Redesigning a Minibinder for a Bacterial Thiol-Disulfide Isomerase-Like Protein

The target is a bacterial thiol-disulfide isomerase-like protein, or possibly one domain of it.

Target sequence: MIRALGRCLVVGLLLGLAGASGAAQEAELPAWTGGPTPPLAVTDLDGRHHELTDYRGKVLLVNFWATWCAPCREELPSLEQLRDALRGRPFEVLAVNVNEGDSRVKRFLAEVPLRLPVLLDRTGDVQRAWKVRGLPATFLLDPEGSIRFWYLGELDWAQPKILRTVESLLPAAR

Its site consists mostly of loops, including those carrying Trp68 and Arg133 to Leu135, together with a strand running through Trp150, Tyr151 and Leu152. The binder is a 63-residue protein with strands and helices.

Starting binder sequence: LPRLDIINEDGDDDSDDYRVVIHGENLSPEDQEWLMDLVDSASNPREVEALFRAFQERERRRQ

The predicted pose of the binder on its target:
């Protein structure tokens, strides 16, 4: 309700049919209006601990996924491409698995390799704190750890507009 | 149009312990806004289904 009305209701029905041909506009990430960033403190598949404070000073893309979520799987390559395009920059992509056990996730990844850190929300506590009810769900955090943008559903994360959005949040190089 | 699968392990349509799998790539800005509103406002699988049906009816009228 609040988010839907953070925009003027006089919006743009005027050109609804201008979308002839059904060409999708370039993806634009909705701005986040859902309040303070929830906690994240979990281990990855290699047993390393991750907390949001570990990523202060970097832009962080937090992606929620599950092995049984087909659209989650479809977008994974583009997340890797985005990470690769920004290699060497203060940018990280974390793939947070929703409420699955280690052996199931490892078995899946043996057949569908992923070159991103895979974090395990084994209990679902992160998913609940972040109010993730739709998959895939992705959040883009600034270097101060504040969620700035989010997206619900699958996306081509490697498209130029997404790259520019991430770059706009990066700390100044000089 | 997006398609939604409701994942409800308990089978309780009034439970707030559910997830939605969203099928569809590069959703339009309008569909993305609607989907975010649905996810924010629905408290259980029954509400998700009702809101999604309303969206589908509205889209049919626009076509």
């Amino acid at each position: 309700m609040i988010r839907a009305l953070g925009r003027c209701l006089v919006v743009g029905l005027l050109l609804g049919l201008a979308g002839a041909s059904g060409a999708a506009q370039e993806a634009e990430l909705p701005a986040w209006t859902g309040g303070p960033t929830p906690p994240l403190a979990v281990t990855d598949l290699d047993g390393r601990h991750h907390e949001l404070t570990d990523y202060r000073g970097k832009v962080l893309l937090v992606n929620f996924w599950a092995t049984w979520c087909a659209p989650c799987r479809e977008e994974l390559p583009s997340l890797e491409q985005l990470r690769d395009a920004l290699r060497g920059r203060p940018f990280e992509v974390l793939a947070v698995n929703v409420n699955e056990g280690d052996s199931r996730v490892k078995r899946f990844l043996a057949e569908v390799p992923l070159r991103l850190p895979v974090l395990l929300d084994r209990t679902g506590d992160v998913q609940r704190a972040w109010k993730v009810r739709g998959l895939p769900a992705t959040f883009l955090l600034d270097p101060e750890g504040s969620i700035r943008f989010w997206y619900l559903g699958e996306l081509d994360w490697a498209q130029p507009k997404i790259l520019r959005t991430v770059e706009s949040l990066l700390p100044a190089a000089r | 149009l997006p398609r939604l699968d409701i994942i409800n392990e308990d089978g309780d349509d009034d439970s707030d312990d559910y997830r939605v799998v969203i099928h569809g790539e590069n959703l339009s800005p309008e569909d993305q806004e609607w989907l975010m509103d649905l996810v924010d406002s629905a408290s259980n699988p029954r509400e998700v289904e009702a809101l999604f049906r309303a969206f589908q009816e509205r889209e049919r009228r626009r076509q």

Every structure and binding effect described here is computed rather than measured. Each variant is made from, and compared with, the parent sequence, meaning the best design so far. Replaced residues always belong to the binder, and the partners they touch belong to the target.

1. Problem: Ile7, in the binder's first strand, rests against Trp68. If you tried Ile7 to Tyr, what would you anticipate for predicted binding? Solution: An improvement, and the replacement enters the parent sequence. Tyr7 also meets Trp68, while binder Gly24 gains a backbone hydrogen bond to target Glu154. An aromatic ring may cover the flat tryptophan better than isoleucine does.

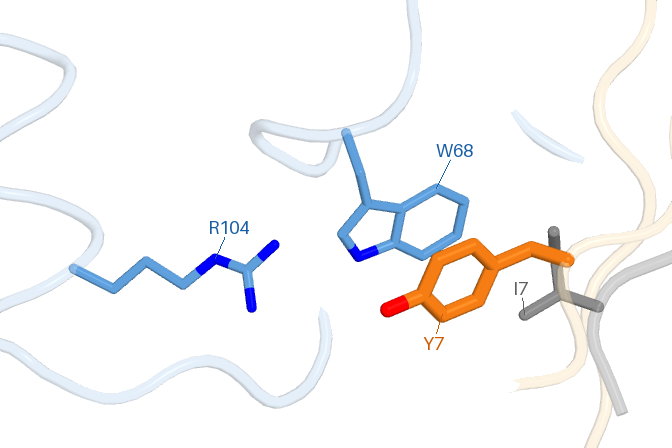
Ile7 to Tyr near Trp68 and Arg104, with the old side chain gray, the new one orange and target residues blue. These views use one predicted model apiece and draw its polar contacts as dashes; the text goes by what most predictions agree on, which may be fewer bonds.

2. Problem: Gln32, in the first helix, touches Pro30, Trp150, Tyr151 and Leu152, and hydrogen-bonds to the Leu152 backbone. Does Gln32 to Thr sacrifice predicted binding strength? Solution: Yes, it does. Thr32 touches only Tyr151. Although polar, threonine is probably too short to reach the backbone that glutamine engages.

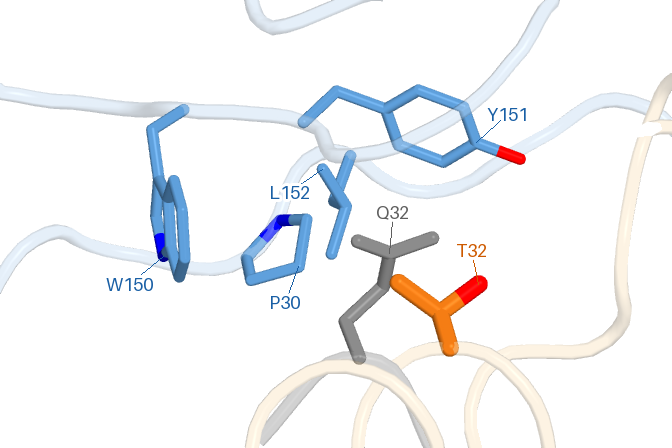
Gln32 to Thr beside target Pro30, Trp150, Tyr151 and Leu152.

3. Problem: Tyr7 lies against Trp68. Would Tyr7 to Pro compromise the binder's modelled hold? Solution: Yes, the hold likely loosens. Pro7 still touches Trp68, but binder Gly24 loses its bond to target Glu154, and a new salt bridge from binder Asp17 to target Arg128 does not compensate. Proline offers less surface and lacks a backbone NH, so it may suit this strand poorly.

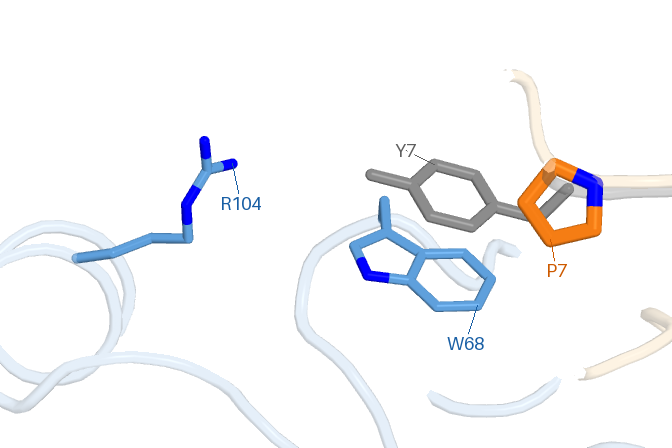
Tyr7 to Pro near target Trp68 and Arg104.

4. Problem: Asp40, in the first helix, has no lasting target contact. Judge the Asp40 to Gln variant: does predicted binding drop? Solution: No, it climbs, and Gln40 joins the parent sequence. The new side chain only grazes Lys131. Its extra reach may help, though so faint a contact hardly explains the gain.

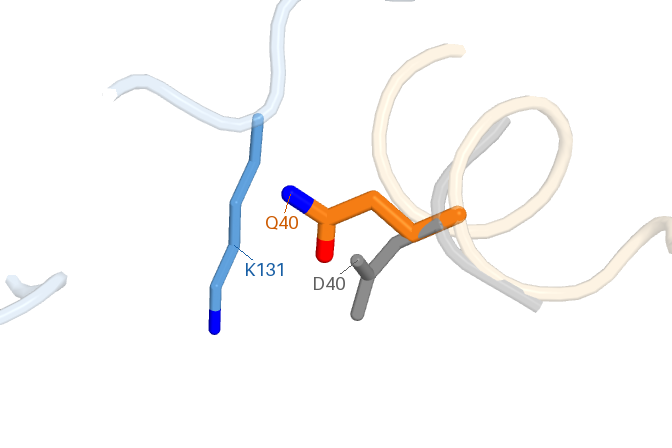
Asp40 to Gln beside target Lys131.

5. Problem: Ile22, in the second strand, nestles against Gly134, Leu152 and Gly153 and shares a backbone hydrogen bond with Leu135. What would you expect Ile22 to Leu to do to computed binding? Solution: A large decline. Leu22 keeps the backbone bond and the Leu152 contact but leaves both glycines. The two side chains are isomers, so shape is the likely cause: isoleucine branches nearer the backbone, which favors strands and may fit this surface more closely.

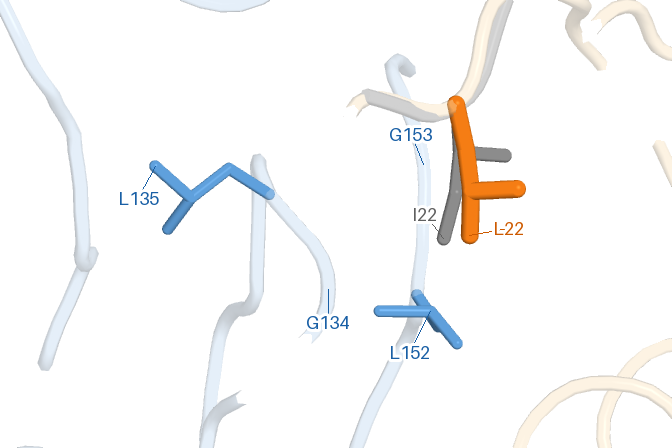
Ile22 to Leu among target Gly134, Leu135, Leu152 and Gly153.

6. Problem: Glu9 forms a salt bridge with Arg104, Ile22 sits against Gly134, Leu152 and Gly153, and Glu33 touches Trp150. Do Glu9 to Asn, Ile22 to Ala and Glu33 to Lys together cost predicted strength? Solution: Yes, a great deal. The binder cannot be placed reliably, so its new contacts are unknown. Given the leucine result, shrinking Ile22 is a reasonable suspect, but the other replacements may contribute.

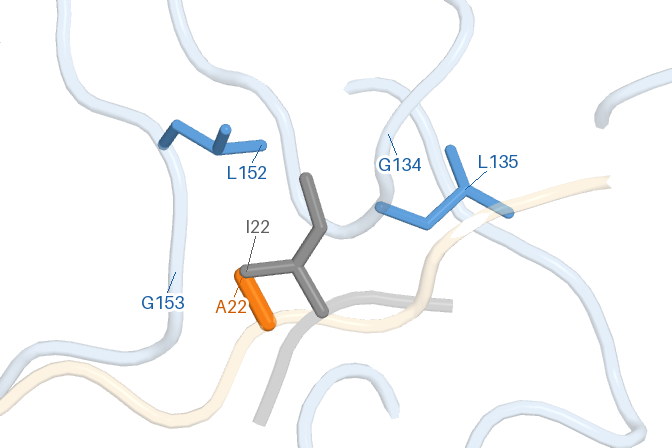
Ile22 to Ala, shown with target Gly134, Leu135, Leu152 and Gly153.

7. Problem: Asp16, in a loop, makes a backbone hydrogen bond to Arg133. Would Asp16 to Pro weaken the modelled hold? Solution: Unlikely; it stays about the same, and the parent sequence stands. Pro16 retains the bond, suggesting that the aspartate side chain adds little.

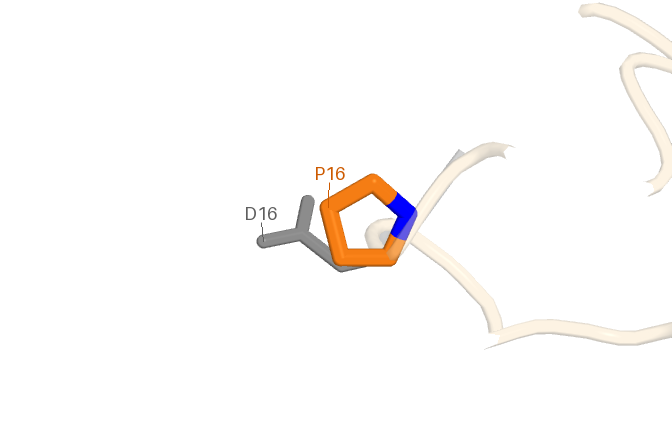
Asp16 to Pro, with no target residue near enough to draw.

8. Problem: Asp16 and Leu27 bond through their backbones to Arg133 and Tyr151, respectively, while Met36 touches Trp150 and Leu152. Judge Asp16 to Gly, Leu27 to Met and Met36 to Phe together: does predicted binding fall? Solution: Yes, it falls. Gly16 merely brushes Arg133, Met27 keeps its bond, and Phe36 meets Trp150 but not Leu152. A rigid ring may fit less well than flexible methionine, though no replacement is isolated.

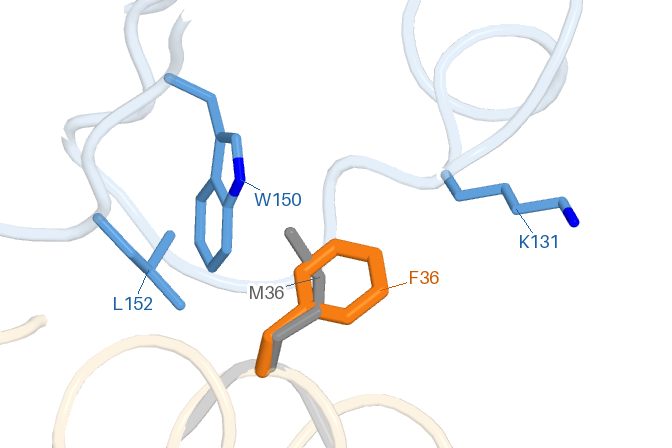
Met36 to Phe near target Lys131, Trp150 and Leu152.

9. Problem: Gly24, just past the second strand, makes slight contact with Glu154. If you tried Gly24 to Ser, what would you anticipate for predicted binding? Solution: Essentially no change, so glycine stays. Ser24 hydrogen-bonds to the Leu152 backbone, while binder Glu25 loses contact with target Glu154. The new bond may do little more than replace one to water.

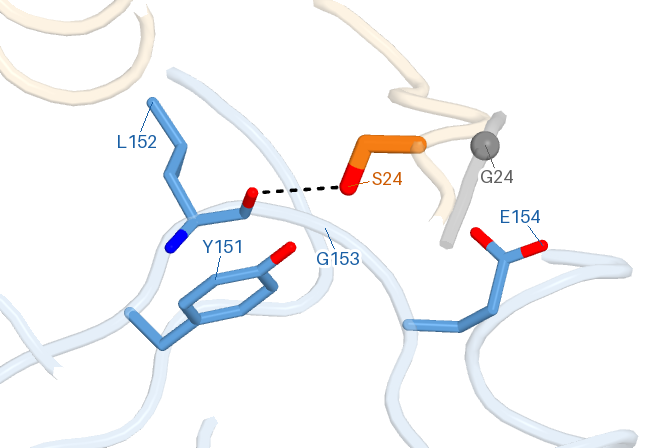
Gly24 to Ser beside target Tyr151, Leu152, Gly153 and Glu154.

10. Problem: Asp16 has its backbone bond to Arg133. Does Asp16 to Ala sacrifice computed binding strength? Solution: No, strength is roughly preserved, and the parent sequence is unchanged. Ala16 scarcely reaches Arg133, which suggests that even the backbone bond is dispensable.

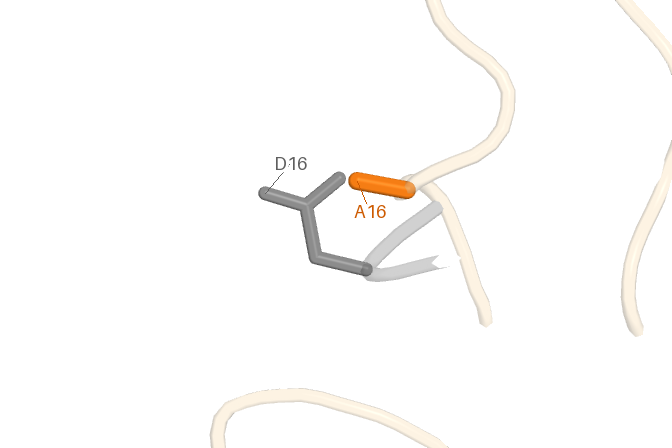
Asp16 to Ala, with no target residue in drawing range.

11. Problem: Arg19, in the second strand, touches Trp68 and Arg133 and hydrogen-bonds to Gln127. Would Arg19 to Ile compromise the modelled hold? Solution: Unlikely; the hold probably tightens, and Ile19 is carried forward. It gives up Gln127 but fits against Trp68, Gly134 and Leu135, while binder Tyr18 and Val39 gain contacts with target Arg133. A strand-favoring hydrophobic residue plausibly suits this nonpolar patch, and it removes a positive charge near Arg133.

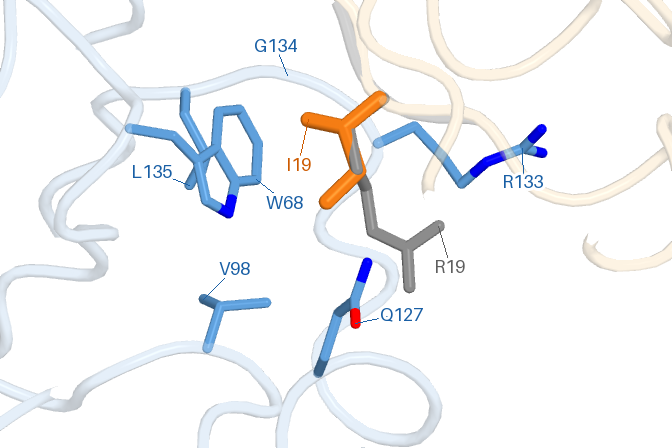
Arg19 to Ile, with the old binder overlaid on the new pose, among target Trp68, Val98, Gln127, Arg133, Gly134 and Leu135.

12. Problem: Asp17, in a loop, has no persistent partner on the target. Judge the Asp17 to Asn variant: does predicted binding drop? Solution: No, it holds steady, and aspartate remains. Asn17 finds no partner either, so the charge here seems unimportant.

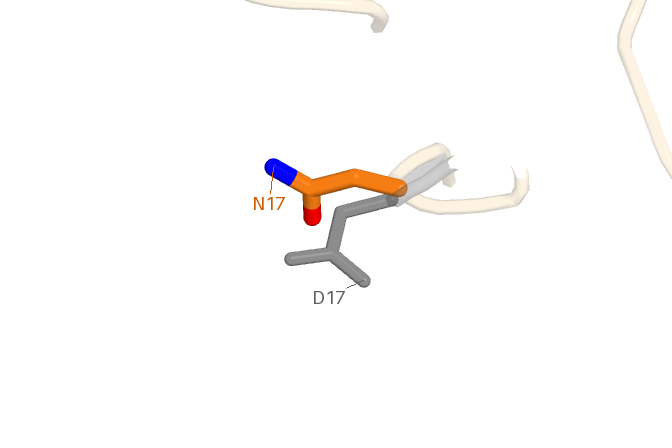
Asp17 to Asn, with no target residue close enough to show.

13. Problem: Gln32 contacts Pro30 and Trp150 through Leu152, hydrogen-bonding to the Leu152 backbone. What would you anticipate for predicted binding with Gln32 to Met? Solution: A decline. Met32 keeps only Pro30 and Tyr151, and binder Asn26 loses a backbone bond to target Tyr151. Methionine has the length that threonine lacks but no amide, so this position appears to need both reach and a hydrogen-bond donor.

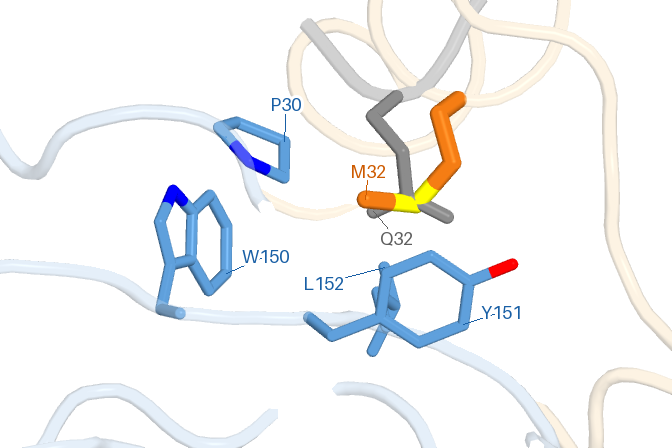
Gln32 to Met beside target Pro30, Trp150, Tyr151 and Leu152.

14. Problem: Leu1 has no stable target contact, Glu33 grazes Trp150, and Met36 lies against Trp150 and Leu152. Do Leu1 to Glu, Glu33 to Val and Met36 to Ala sacrifice predicted strength? Solution: Yes, the combination does. Glu1 and Val33 have no steady partners, Ala36 touches only Trp150, and binder Gln32 loses that tryptophan. Reduced cover over this hydrophobic patch is a plausible cause, though the blame cannot be divided.

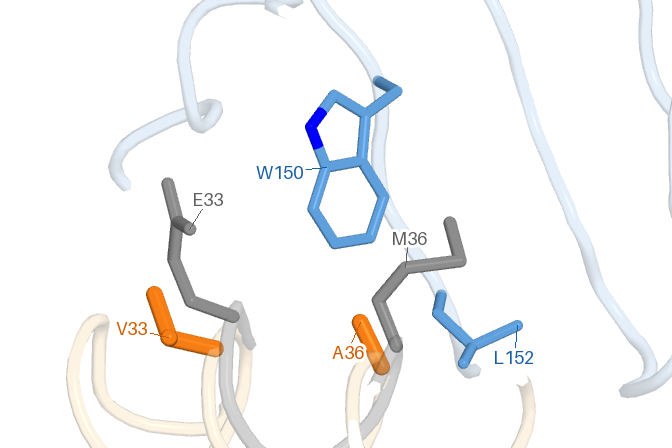
Met36 to Ala and Glu33 to Val near target Trp150 and Leu152.

15. Problem: Glu25, in a loop, sits against Glu154, while Glu49 and Glu59, in the second helix, make no lasting target contact. Would Glu25 to Gln, Glu49 to Arg and Glu59 to Leu compromise the modelled hold? Solution: Unlikely; it probably tightens, and all three enter the parent sequence. Gln25 lightly touches Tyr151 and Glu154, while Arg49 and Leu59 stay clear of the target. Relieving repulsion between neighboring glutamates could explain the gain, but so could changes in overall charge or helix stability.

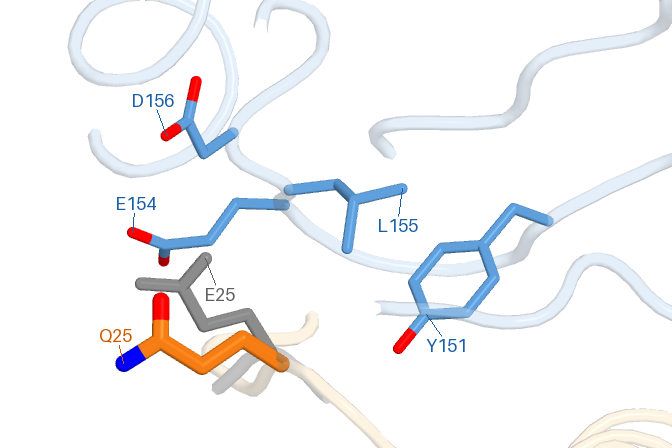
Glu25 to Gln near target Tyr151, Glu154, Leu155 and Asp156.

16. Problem: Tyr18, just before the second strand, hydrogen-bonds to Arg133. Judge the Tyr18 to Phe variant: does computed binding drop? Solution: No, it stays level, and tyrosine is retained. Phe18 leans against Arg133 without the bond, so an aromatic ring beside the arginine appears to serve about equally well.

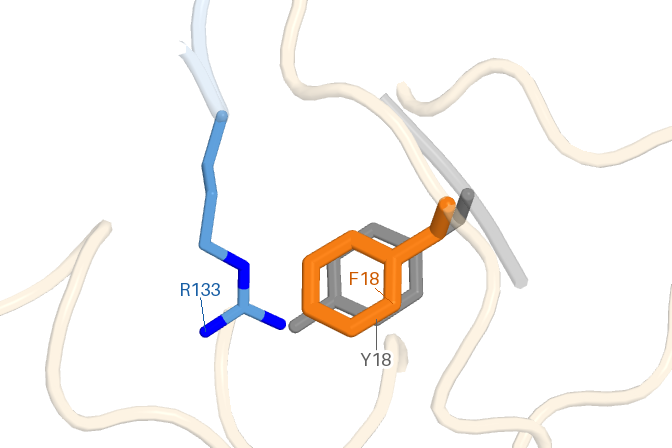
Tyr18 to Phe beside target Arg133.

17. Problem: Val21 touches Trp68 and Pro71, Gln32 bonds to the Leu152 backbone amid its other contacts, and Val39 meets Arg133 and Leu152. What would you expect of predicted binding with Val21 to Leu, Gln32 to Leu and Val39 to Tyr? Solution: A large decline. Leu21 trades Pro71 for Cys69, Leu32 loses the bond and Trp150, and Tyr39 trades Arg133 for Gly134. Binder Leu35 and Met36 also leave target Leu152. Losing the amide fits the earlier results at position 32, but added bulk at 21 and 39 may also disturb the fit.

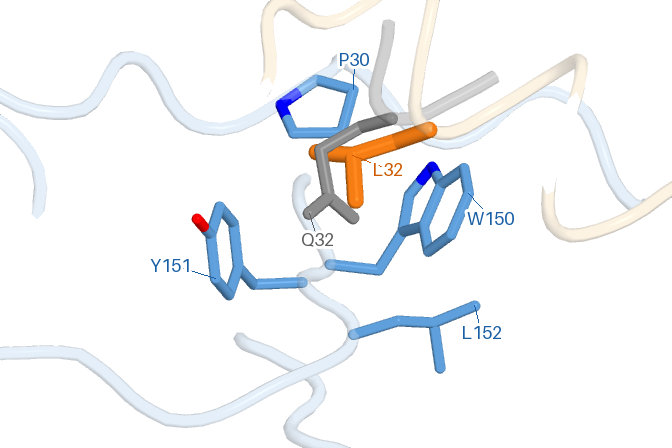
Gln32 to Leu beside target Pro30, Trp150, Tyr151 and Leu152.

18. Problem: In the present parent sequence, Asp16 has no steady target contact. Does Asp16 to Pro sacrifice predicted strength in this setting? Solution: No, strength is about the same, and aspartate stays. Pro16 likewise has no partner, consistent with a tolerant loop position.

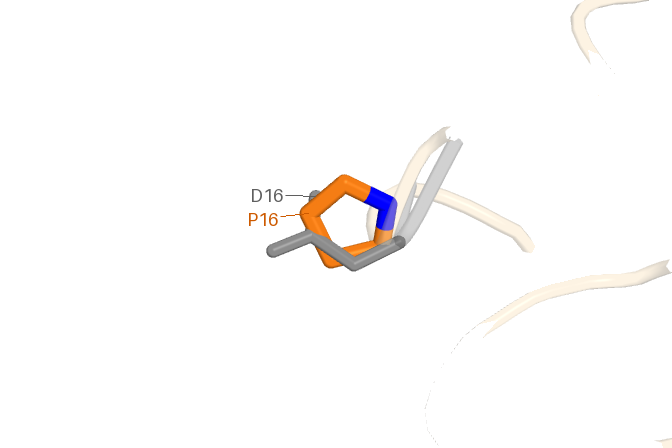
Asp16 to Pro, with no target residue near enough to appear.

19. Problem: Leu51, in the second helix, makes no sustained contact with the target. Would Leu51 to Arg compromise the modelled hold? Solution: Unlikely; it probably stays the same, and leucine is kept. Arg51 also remains off the interface, which may explain why so different a side chain matters so little.

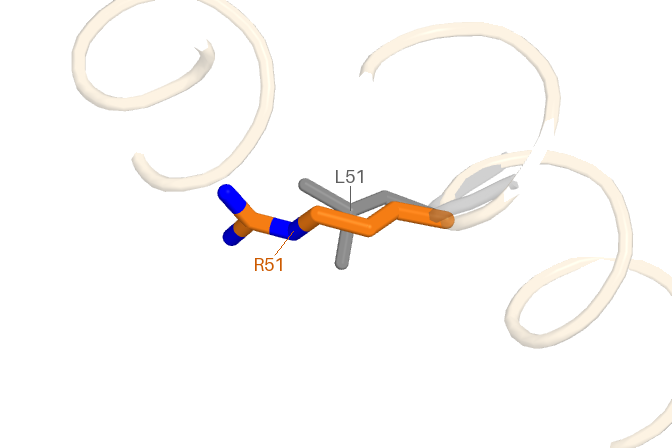
Leu51 to Arg, with no target residue in drawing range.

The best design overall is variant 15, which carries Ile7 to Tyr, Arg19 to Ile, Glu25 to Gln, Asp40 to Gln, Glu49 to Arg and Glu59 to Leu. It is predicted to bind far better than the starting binder, with a confidently modelled interface.

Final binder sequence: LPRLDIYNEDGDDDSDDYIVVIHGQNLSPEDQEWLMDLVQSASNPREVRALFRAFQERLRRRQ

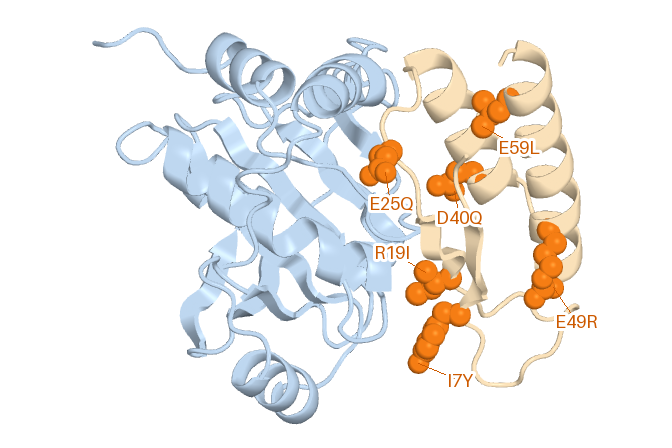
The whole final complex, with the target pale blue, the binder pale orange and side chains that differ from the start as orange spheres.

The predictions favor a binder strand that pairs its backbone with target Arg133 and Leu135 through Val20 and Ile22. Its side chains are best hydrophobic and branched near the backbone: Ile19 against target Trp68, Gly134 and Leu135, Val21 against Trp68 and Pro71, and Ile22 against Leu152 and Gly153. An aromatic residue at binder position 7 adds cover over Trp68, and either tyrosine or phenylalanine at 18 suits Arg133.

On the binder's first helix, the predictions favor glutamine at 32, long and polar enough to bond to the target's Leu152 backbone. Binder Leu35, Met36 and Val39 surround that leucine with nonpolar surface, and Gln40 bonds to the target's Lys131 backbone in the final model. A neutral residue at 25, beside target Glu154, is also favored, though tested only in combination. Binder positions 16, 17 and 51 tolerate the replacements tried.

The predictions argue against proline at 7, arginine at 19, reshaping Ile22, and shortening Gln32 or removing its amide. Less certainly, because they come only in combinations, they discourage alanine or phenylalanine at 36 and added bulk at 21 and 39.